Side-chain replacements in a nanobody against ATP synthase subunit epsilon

The target is F0F1 ATP synthase subunit epsilon from Peptacetobacter hominis: MKGGEIMRDSLHVKIMTPDRIFFEGESESVTVKTGGGDRQILLNRRPFSSKINPGIVKLKIDGKEKKLATAGGFINTEYKSVTIVTHYATWETEQA

The starting nanobody, numbered sequentially along its chain, is: EVQLVESGGGLVQAGGSLRLSCVASGIILSDFATAWYRQPPGNERDWVATILRDETDYADSVKGRFTVSRDNAKNTLYLQMNSLEPEDTATYYCWDFDKRIWGQGTLVTVSS

Co-folded model of the target and the binder:
Amino acid sequence: MKGGEIMRDSLHVKIMTPDRIFFEGESESVTVKTGGGDRQILLNRRPFSSKINPGIVKLKIDGKEKKLATAGGFINTEYKSVTIVTHYATWETEQA
Amino acid sequence: EVQLVESGGGLVQAGGSLRLSCVASGIILSDFATAWYRQPPGNERDWVATILRDETDYADSVKGRFTVSRDNAKNTLYLQMNSLEPEDTATYYCWDFDKRIWGQGTLVTVSS
């Protein structure tokens, strides 16, 4: 058995800033803001790349939605992976 | 070995122009996102511009004055800087998001 095998129903997501990998992990989906509106990325969809607008990026991890804010940037997708590059990202927490 | 080498910096008077180059080896710049950052004296490193494929984005402070581009045949990223201001004085760095490496930087000094 090969180590590191990923669940078939999840995307490998990497969100990068210049100083670090902000997040790397598995997600069921990724939603980003584009010029044409929100776009949801799912497993095994056609690859694309696009500029993303400043705003909220949504991940679905272990059945729970996680949100982070970015200053915009770029998204690149493959069939089983998503990479977001941005110059600034922060988790959206403590919304009281 | 993966390397990014910036060049083209120097002393220029306000209103002038410079073109910076970032030559890559050990990676192919056209396959992923590459960016320019700058570090003004005594300050933190600031984002300037990013290119991914044919898409570009710029910091508000440089929009309309700076243009990022890439020559795939030369595996080189460029930053064309026009209408330079003293506030543009900084060490300019090339950054590759895939390999997560910086170049050594090239100093740009804009005099009044």
């Amino acid at each position: 058995m090969k180590g590191g095998e990923i669940m078939r129903d999840s995307l490998h997501v990497k969100i990068m800033t210049p100083d670090r990998i902000f997040f790397e992990g598995e997600s069921e989906s990724v939603t980003v803001k584009t010029g044409g509106g929100d776009r949801q990325i799912l497993l095994n969809r056609r690859p694309f790349s696009s500029k993303i607008n400043p705003g909220i990026v949504k991940l679905k991890i272990d059945g729970k939605e996680k949100k982070l804010a970015t200053a915009g940037g770029f998204i690149n997708t493959e069939y089983k992976s998503v990479t977001i590059v941005t110059h600034y990202a922060t988790w959206e927490t403590e919304q009281a | 070995e993966v390397q990014l080498v910036e060049s083209g910096g120097g002393l220029v008077q306000a209103g002038g122009s410079l073109r910076l180059s970032c030559v890559a080896s050990g990676i192919i710049l056209s396959d992923f996102a590459t960016a320019w950052y700058r570090q003004p004296p005594g300050n933190e490193r600031d984002w300037v511009a990013t290119i991914l494929r044919d898409e570009t984005d710029y910091a508000d402070s440089v929009k309309g004055r700076f243009t990022v581009s890439r020559d795939n045949a030369k595996n080189t990223l460029y930053l064309q800087m026009n209408s330079l201001e003293p506030e543009d004085t900084a060490t300019y760095y090339c950054w590759d998001f895939d390999k997560r490496i910086w170049g050594q930087g090239t100093l740009v000094t804009v005099s009044s």

Nothing here has been tested at the bench; all structures and all changes in binding are computed.

Trial 1. We begin with E55D in CDR2 and D98R in CDR3, which together are predicted to weaken binding. The binder's Glu55 rests against target Phe74, while its Asp98 has no regular partner. Aspartate is shorter and may cover that ring less well, but the variant cannot be placed reliably, and either replacement could be responsible. We keep the starting design as the current lead.

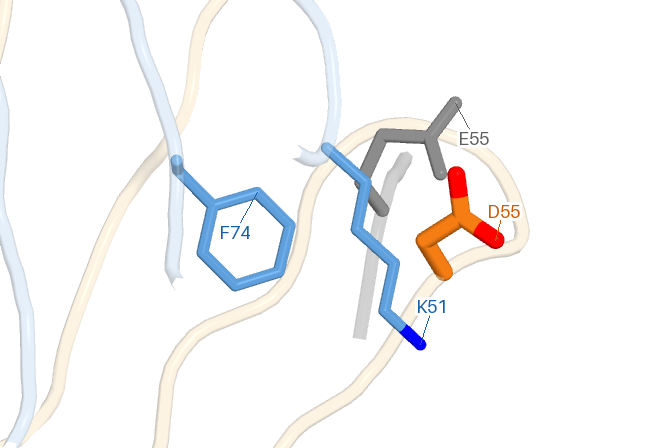
E55D beside target Lys51 and Phe74, with the old side chain gray, the new one orange and target residues blue. Here and below, any dashes link polar atoms that lie close in one sampled model; the text goes by what most predictions agree on, which may be fewer bonds.

Trial 2. Pairing F32L in CDR1 with D57E in CDR2 is also predicted to weaken binding. In the current lead, Phe32 touches target Val85, and Asp57 forms a salt bridge with target Lys51. Glutamate keeps the charge but carries it farther out, while leucine gives up a ring. With no dependable model of the complex, we cannot say which matters.

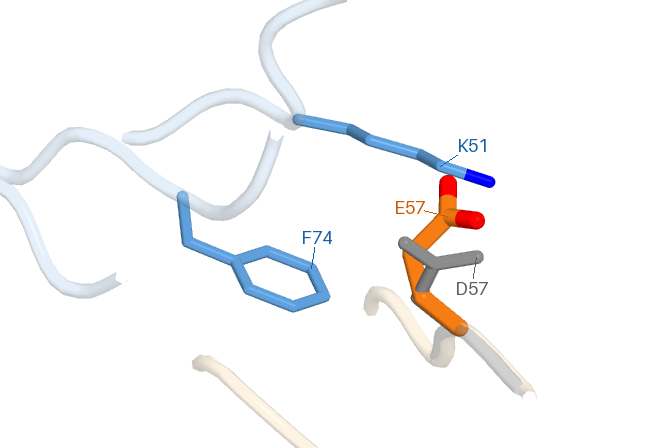
D57E, laid onto the earlier design's pose, near target Lys51 and Phe74.

Trial 3. Two CDR3 replacements, F97M and R100Y, leave predicted binding about the same. Met97 keeps the phenylalanine's contact with target Val85, loses Pro18 and reaches Met16 and Thr83. Where Arg100 meets only target Met16, Tyr100 lies along Met16 through Arg20 and hydrogen-bonds to the backbone. Binder Trp95 takes up contact with Val85 as Phe32 loses it. The added contacts bring no net benefit, and neither replacement is kept.

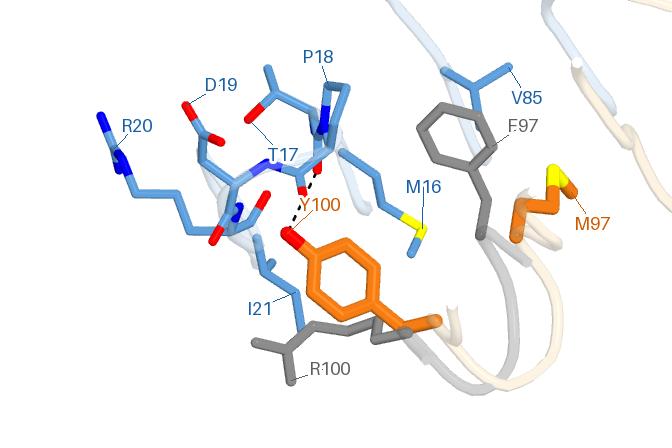
F97M and R100Y with target Met16 through Ile21 and Val85.

Trial 4. F97I on its own is predicted to weaken binding greatly. The binder's Phe97 bridges target Pro18 and Val85, and with isoleucine there the arrangement becomes uncertain. Both side chains are hydrophobic, so shape is the likely issue: isoleucine is short and branches near the backbone, and it may lack the reach of a ring or of methionine.

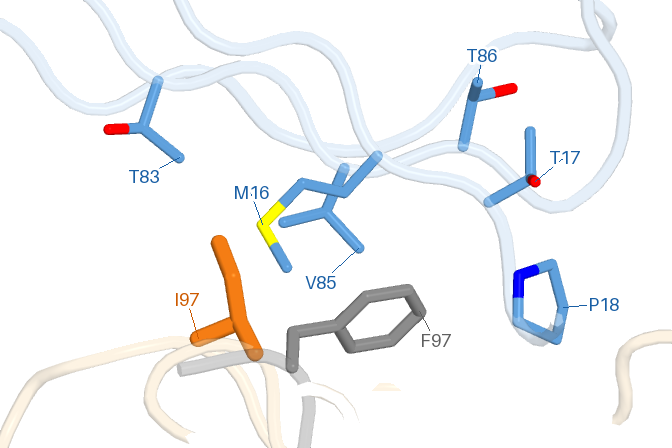
F97I near target Met16, Pro18 and Val85.

Trial 5. The prediction for D57W is weaker binding. Tryptophan removes the binder's negative charge opposite target Lys51 and puts a bulky ring in its place. No trustworthy complex emerges. Because this replacement stands alone, we can attribute the loss to position 57, plausibly through the missing salt bridge.

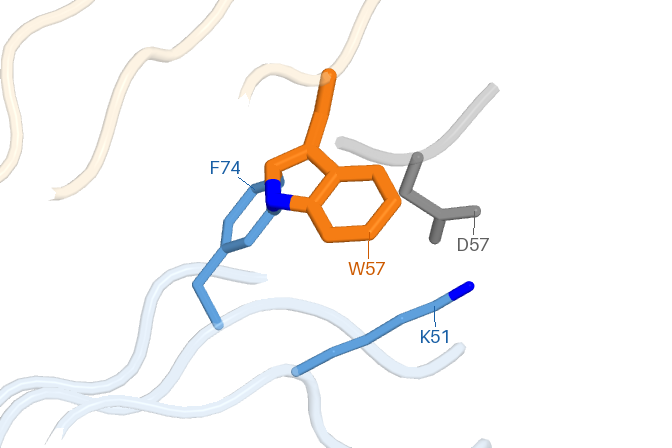
D57W beside target Lys51 and Phe74.

Trial 6. Back in CDR1, F32K is predicted to weaken binding. The binder's Phe32 offers a nonpolar face to target Val85, whereas lysine brings a charge that valine cannot compensate. That mismatch is a reasonable explanation, although the variant's position is too uncertain to confirm it.

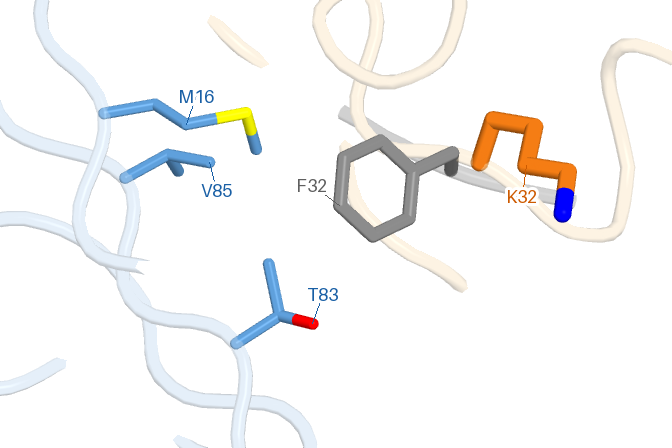
F32K near target Met16, Thr83 and Val85.

Trial 7. With T50F and L52M, both in CDR2, predicted binding is essentially unchanged. The original threonine and leucine both touch target Phe74, as do their successors, and Phe50 extends to target Gly73, Thr86 and His87. Meanwhile binder Arg100 loses target Met16. Gains and losses may cancel, and we stay with the starting design.

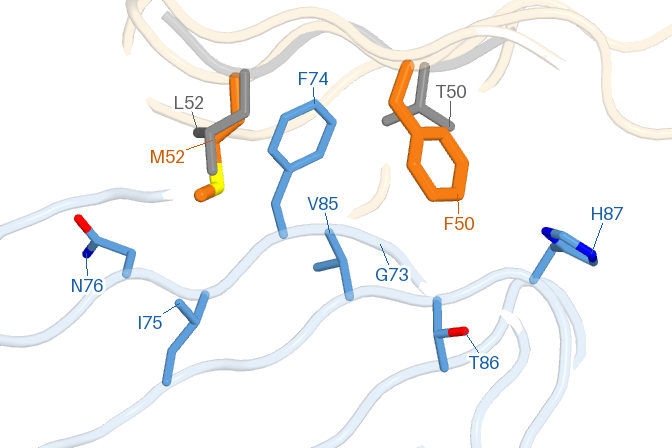
T50F and L52M around target Gly73, Phe74, Thr86 and His87.

Trial 8. The neighboring CDR2 replacements T56F and D57S are predicted to weaken binding. Binder Thr56 only grazes target Lys51, while Asp57 pairs with its charge. Serine can hydrogen-bond but cannot form a salt bridge, and the added ring evidently does not rescue the design. Without a settled binding geometry, their separate effects remain unknown.

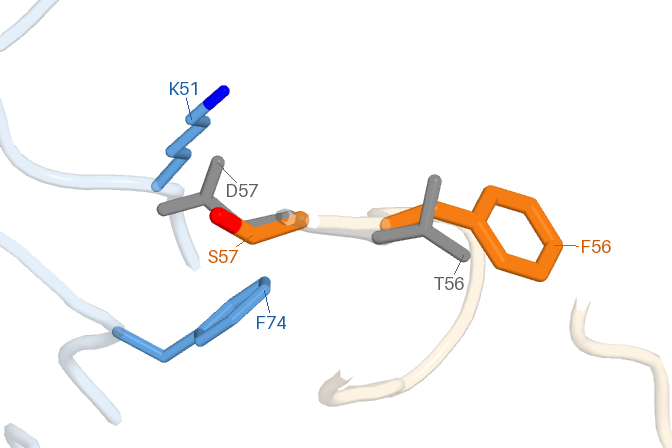
T56F and D57S near target Lys51 and Phe74.

Trial 9. F32Y with D57N is predicted to weaken binding sharply. Both look conservative: one adds a hydroxyl to the ring beside target Val85, and the other neutralizes the partner of target Lys51 while keeping its shape. Yet the nanobody can no longer be positioned with confidence. Losing the charge is a plausible cause, though tyrosine may share the blame.

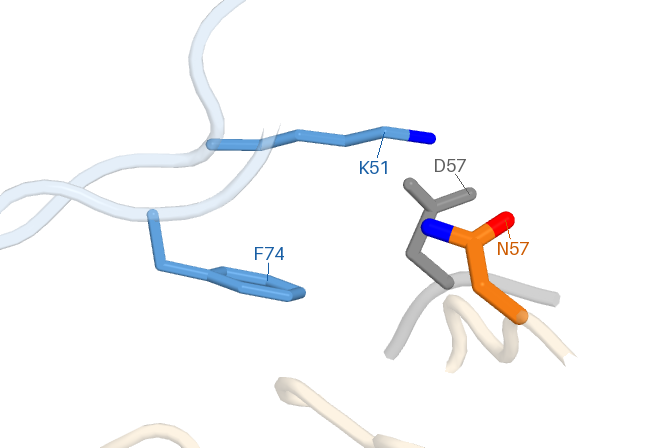
D57N beside target Lys51 and Phe74.

Trial 10. Combining F32I and E55R gives weaker predicted binding. Isoleucine shrinks the side chain facing target Val85. Arginine reverses the charge of the residue lying against target Phe74, close to target Lys51, where repulsion is possible. The modelled complex is too doubtful to distinguish these explanations.

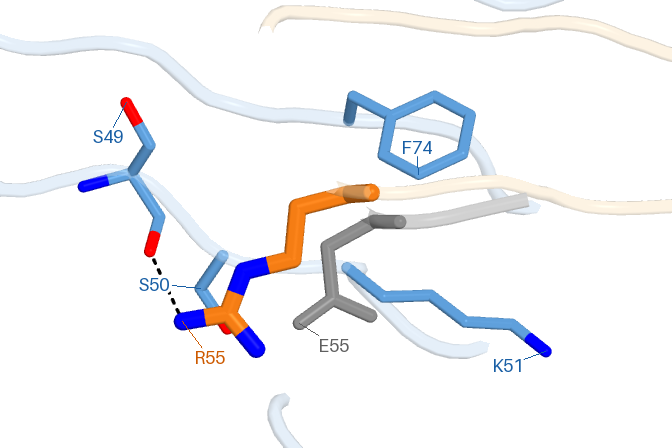
E55R near target Ser49, Ser50, Lys51 and Phe74.

Trial 11. L52F and E55M, both in CDR2, are predicted to strengthen binding greatly. Before the change, both positions touch target Phe74. They keep that contact, while Phe52 adds target Ser49 and Asn76, and Met55 adds target Ser50. A broader ring and an uncharged, flexible chain probably cover this aromatic patch better. The credit belongs to the pair, and both carry forward in the current lead.

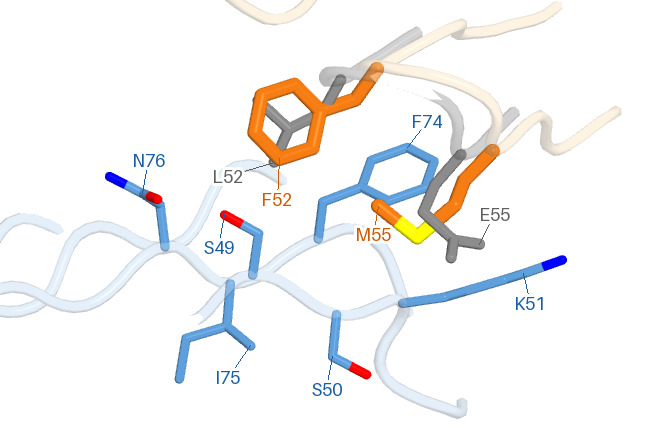
L52F and E55M with target Ser49, Ser50, Phe74 and Asn76.

Trial 12. From that design, F52I with F97Y is predicted to weaken binding. Ile52 holds on to target Phe74 but gives up Ser49 and Asn76. Tyr97 keeps target Thr17 and Val85 and trades Pro18 for Met16, while binder Phe32 loses Val85. The smaller footprint at position 52 is suspicious, but this trial alone cannot separate the replacements.

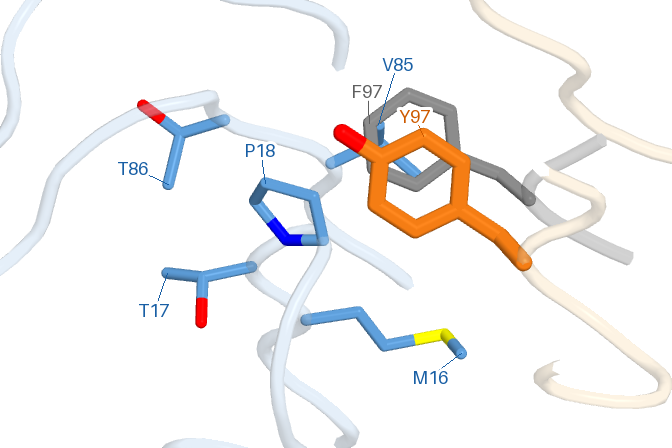
F97Y near target Met16, Thr17, Pro18 and Val85.

Trial 13. Now F97Y comes alone, and it is predicted to strengthen binding. Tyr97 retains the phenylalanine's contacts with target Thr17, Pro18 and Val85, adds Met16, and hydrogen-bonds to the backbone of Thr86. The ring seems to preserve the fit while the hydroxyl supplies a polar anchor. This also identifies F52I as the costly replacement in trial 12. Tyr97 joins the current lead.

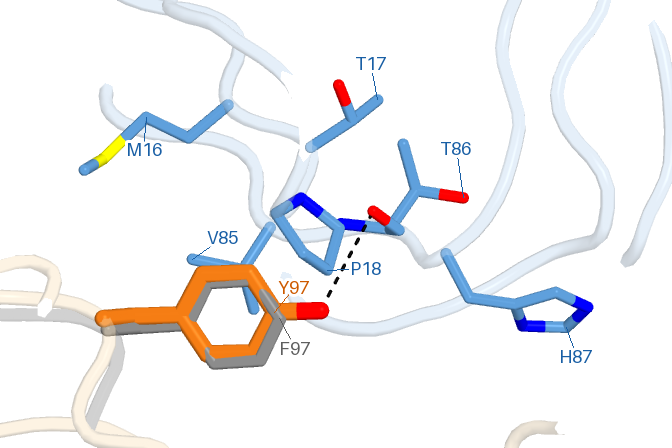
F97Y with target Met16, Thr17, Pro18, Val85 and Thr86.

Trial 14. A large weakening of binding is predicted for D57N with R100K. In the current lead, Asp57 touches target Phe74 as well as pairing with Lys51. Arg100 lies against target Met16, Arg20 and Ile21 and hydrogen-bonds to the backbone of Thr17, Pro18 and Arg20. Lysine keeps the charge but lacks arginine's flat, branched tip, and asparagine forfeits the salt bridge. No reliable complex remains to apportion the damage.

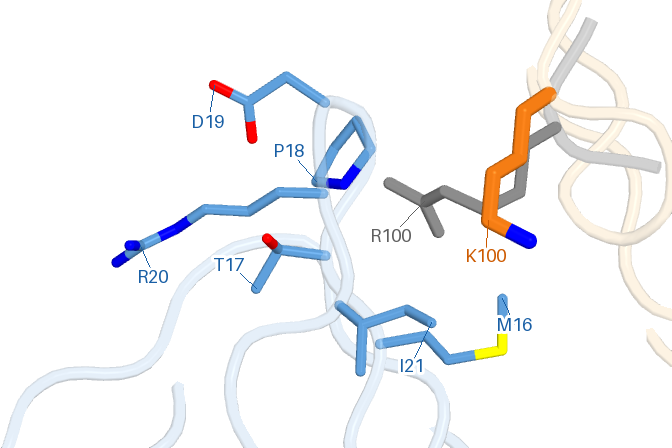
R100K beside target Met16 through Ile21.

Trial 15. D57V alone is predicted to weaken binding. This time we can inspect the new contacts: Val57 still touches target Lys51 and Phe74, but the salt bridge is gone. Binder Arg100 also loses target Met16. Filling the space is apparently not enough, which supports a role for the charge at position 57.

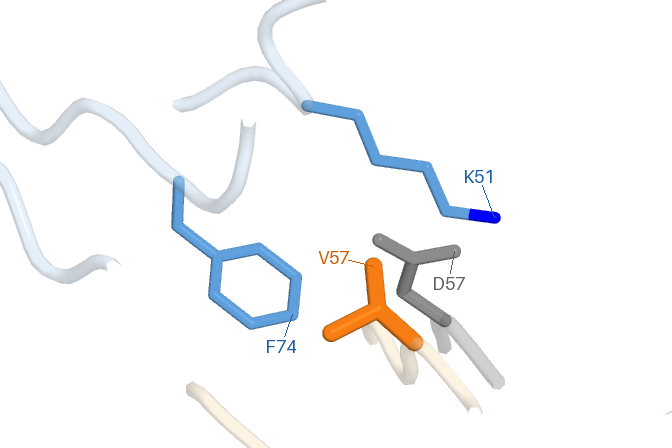
D57V against target Lys51 and Phe74.

Trial 16. Together, D57T and Y97K are predicted to weaken binding severely. Threonine cannot pair charges with target Lys51. Lysine removes the ring that spans target Met16, Thr17, Pro18 and Val85, along with the hydroxyl suited to the Thr86 backbone. Both ends of the interface are altered at once, and the model finds no convincing arrangement.

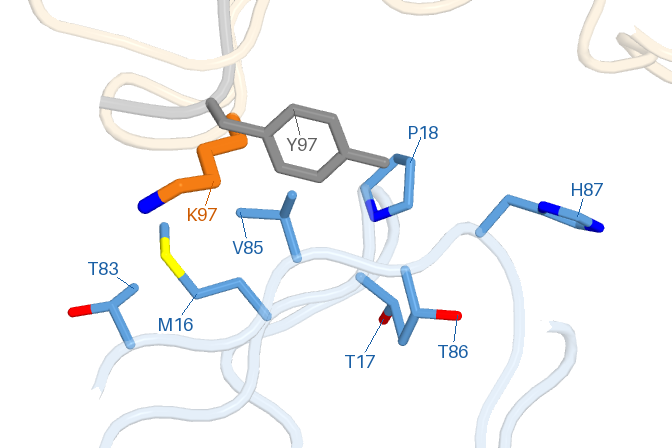
Y97K, laid onto the earlier design's pose, near target Met16, Pro18, Val85 and Thr86.

Trial 17. For F32T with D57E, predicted binding is much weaker. Phe32 in the current lead touches target Met16, Thr83 and Val85, whereas Thr32 makes no lasting contact. Glu57 stays against target Phe74 but leaves Lys51 and hydrogen-bonds to the backbone of Gly73. Binder Tyr97 also loses its bond to target Thr86. Whatever each replacement contributes, keeping a negative charge does not guarantee keeping a salt bridge.

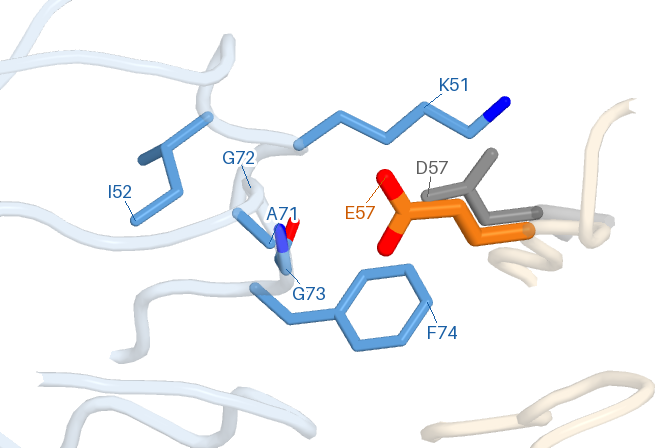
D57E near target Lys51, Gly73 and Phe74.

Trial 18. F52W with R100M is predicted to strengthen binding. Trp52 keeps target Phe74 and Asn76, releases Ser49, and reaches Thr83 and Val85, while binder Phe32 loses Val85. Met100 gives up arginine's backbone hydrogen bonds but keeps target Met16, Arg20 and Ile21 and adds Asp19, which binder Trp95 now touches too. Wider nonpolar coverage may outweigh the lost bonds, though neither replacement is tested alone. Both enter the current lead.

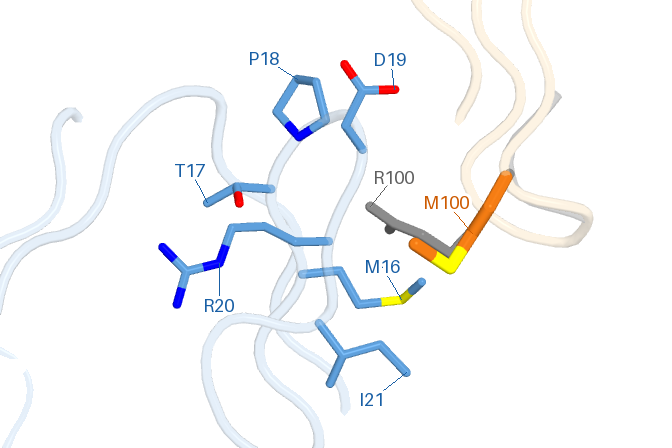
R100M alongside target Met16, Asp19, Arg20 and Ile21.

Trial 19. F32L makes no appreciable difference to predicted binding. In this design, the binder's Phe32 has no persistent target contact, and Leu32 picks up target Met16. With binder Trp52 now covering Val85, the ring at position 32 may matter less than it once did. The current lead keeps its phenylalanine.

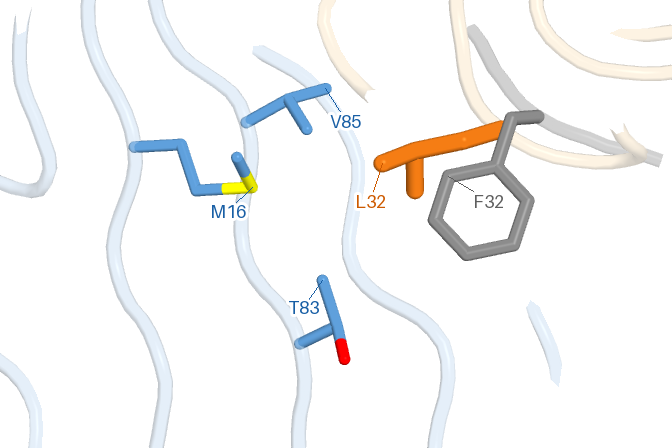
F32L near target Met16, Thr83 and Val85.

The best design overall comes from trial 18. It differs from the start by L52W, E55M, F97Y and R100M, has a confidently modelled interface, and is predicted to bind far more strongly.

Its sequence is: EVQLVESGGGLVQAGGSLRLSCVASGIILSDFATAWYRQPPGNERDWVATIWRDMTDYADSVKGRFTVSRDNAKNTLYLQMNSLEPEDTATYYCWDYDKMIWGQGTLVTVSS

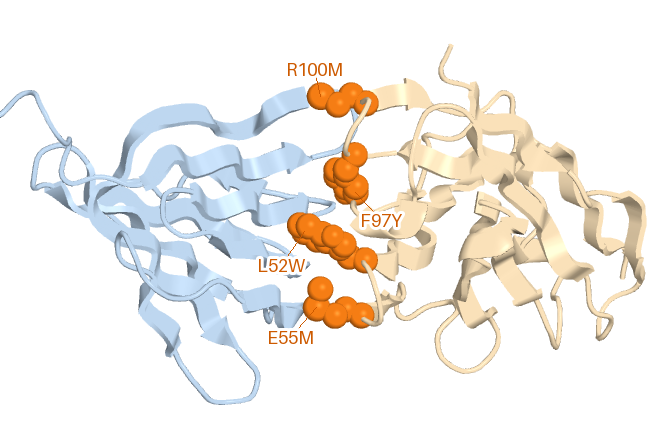
The whole final complex, with the target pale blue, the binder pale orange and the side chains that differ from the start as orange spheres.

So what does this target want? Around its Phe74, the predictions favor a large aromatic at binder position 52 and a flexible, uncharged methionine at 55. Binder Thr50 also touches that ring, and Arg53 hydrogen-bonds to target Ser49 and Asn76. Opposite target Lys51, they favor aspartate at 57: every variant that replaces it is predicted to bind more weakly, even with glutamate, although most also carry another replacement.

Across target Met16, Thr17 and Val85, the predictions favor tyrosine at binder position 97, combining a ring with a hydrogen bond to the Thr86 backbone. Along target Met16 and Asp19 through Ile21, methionine at 100 works in the company of Trp52. Binder Tyr37, Trp95 and Trp102 surround target Pro18, Trp47 meets His87 and Ala33 meets Val85, though no trial varies these positions.

The predictions argue against isoleucine at binder positions 52 and 97, lysine at 32, and any loss of the salt bridge at 57. They favor broad, well-shaped nonpolar surfaces with precisely placed polar groups, and do not reward extra contacts for their own sake.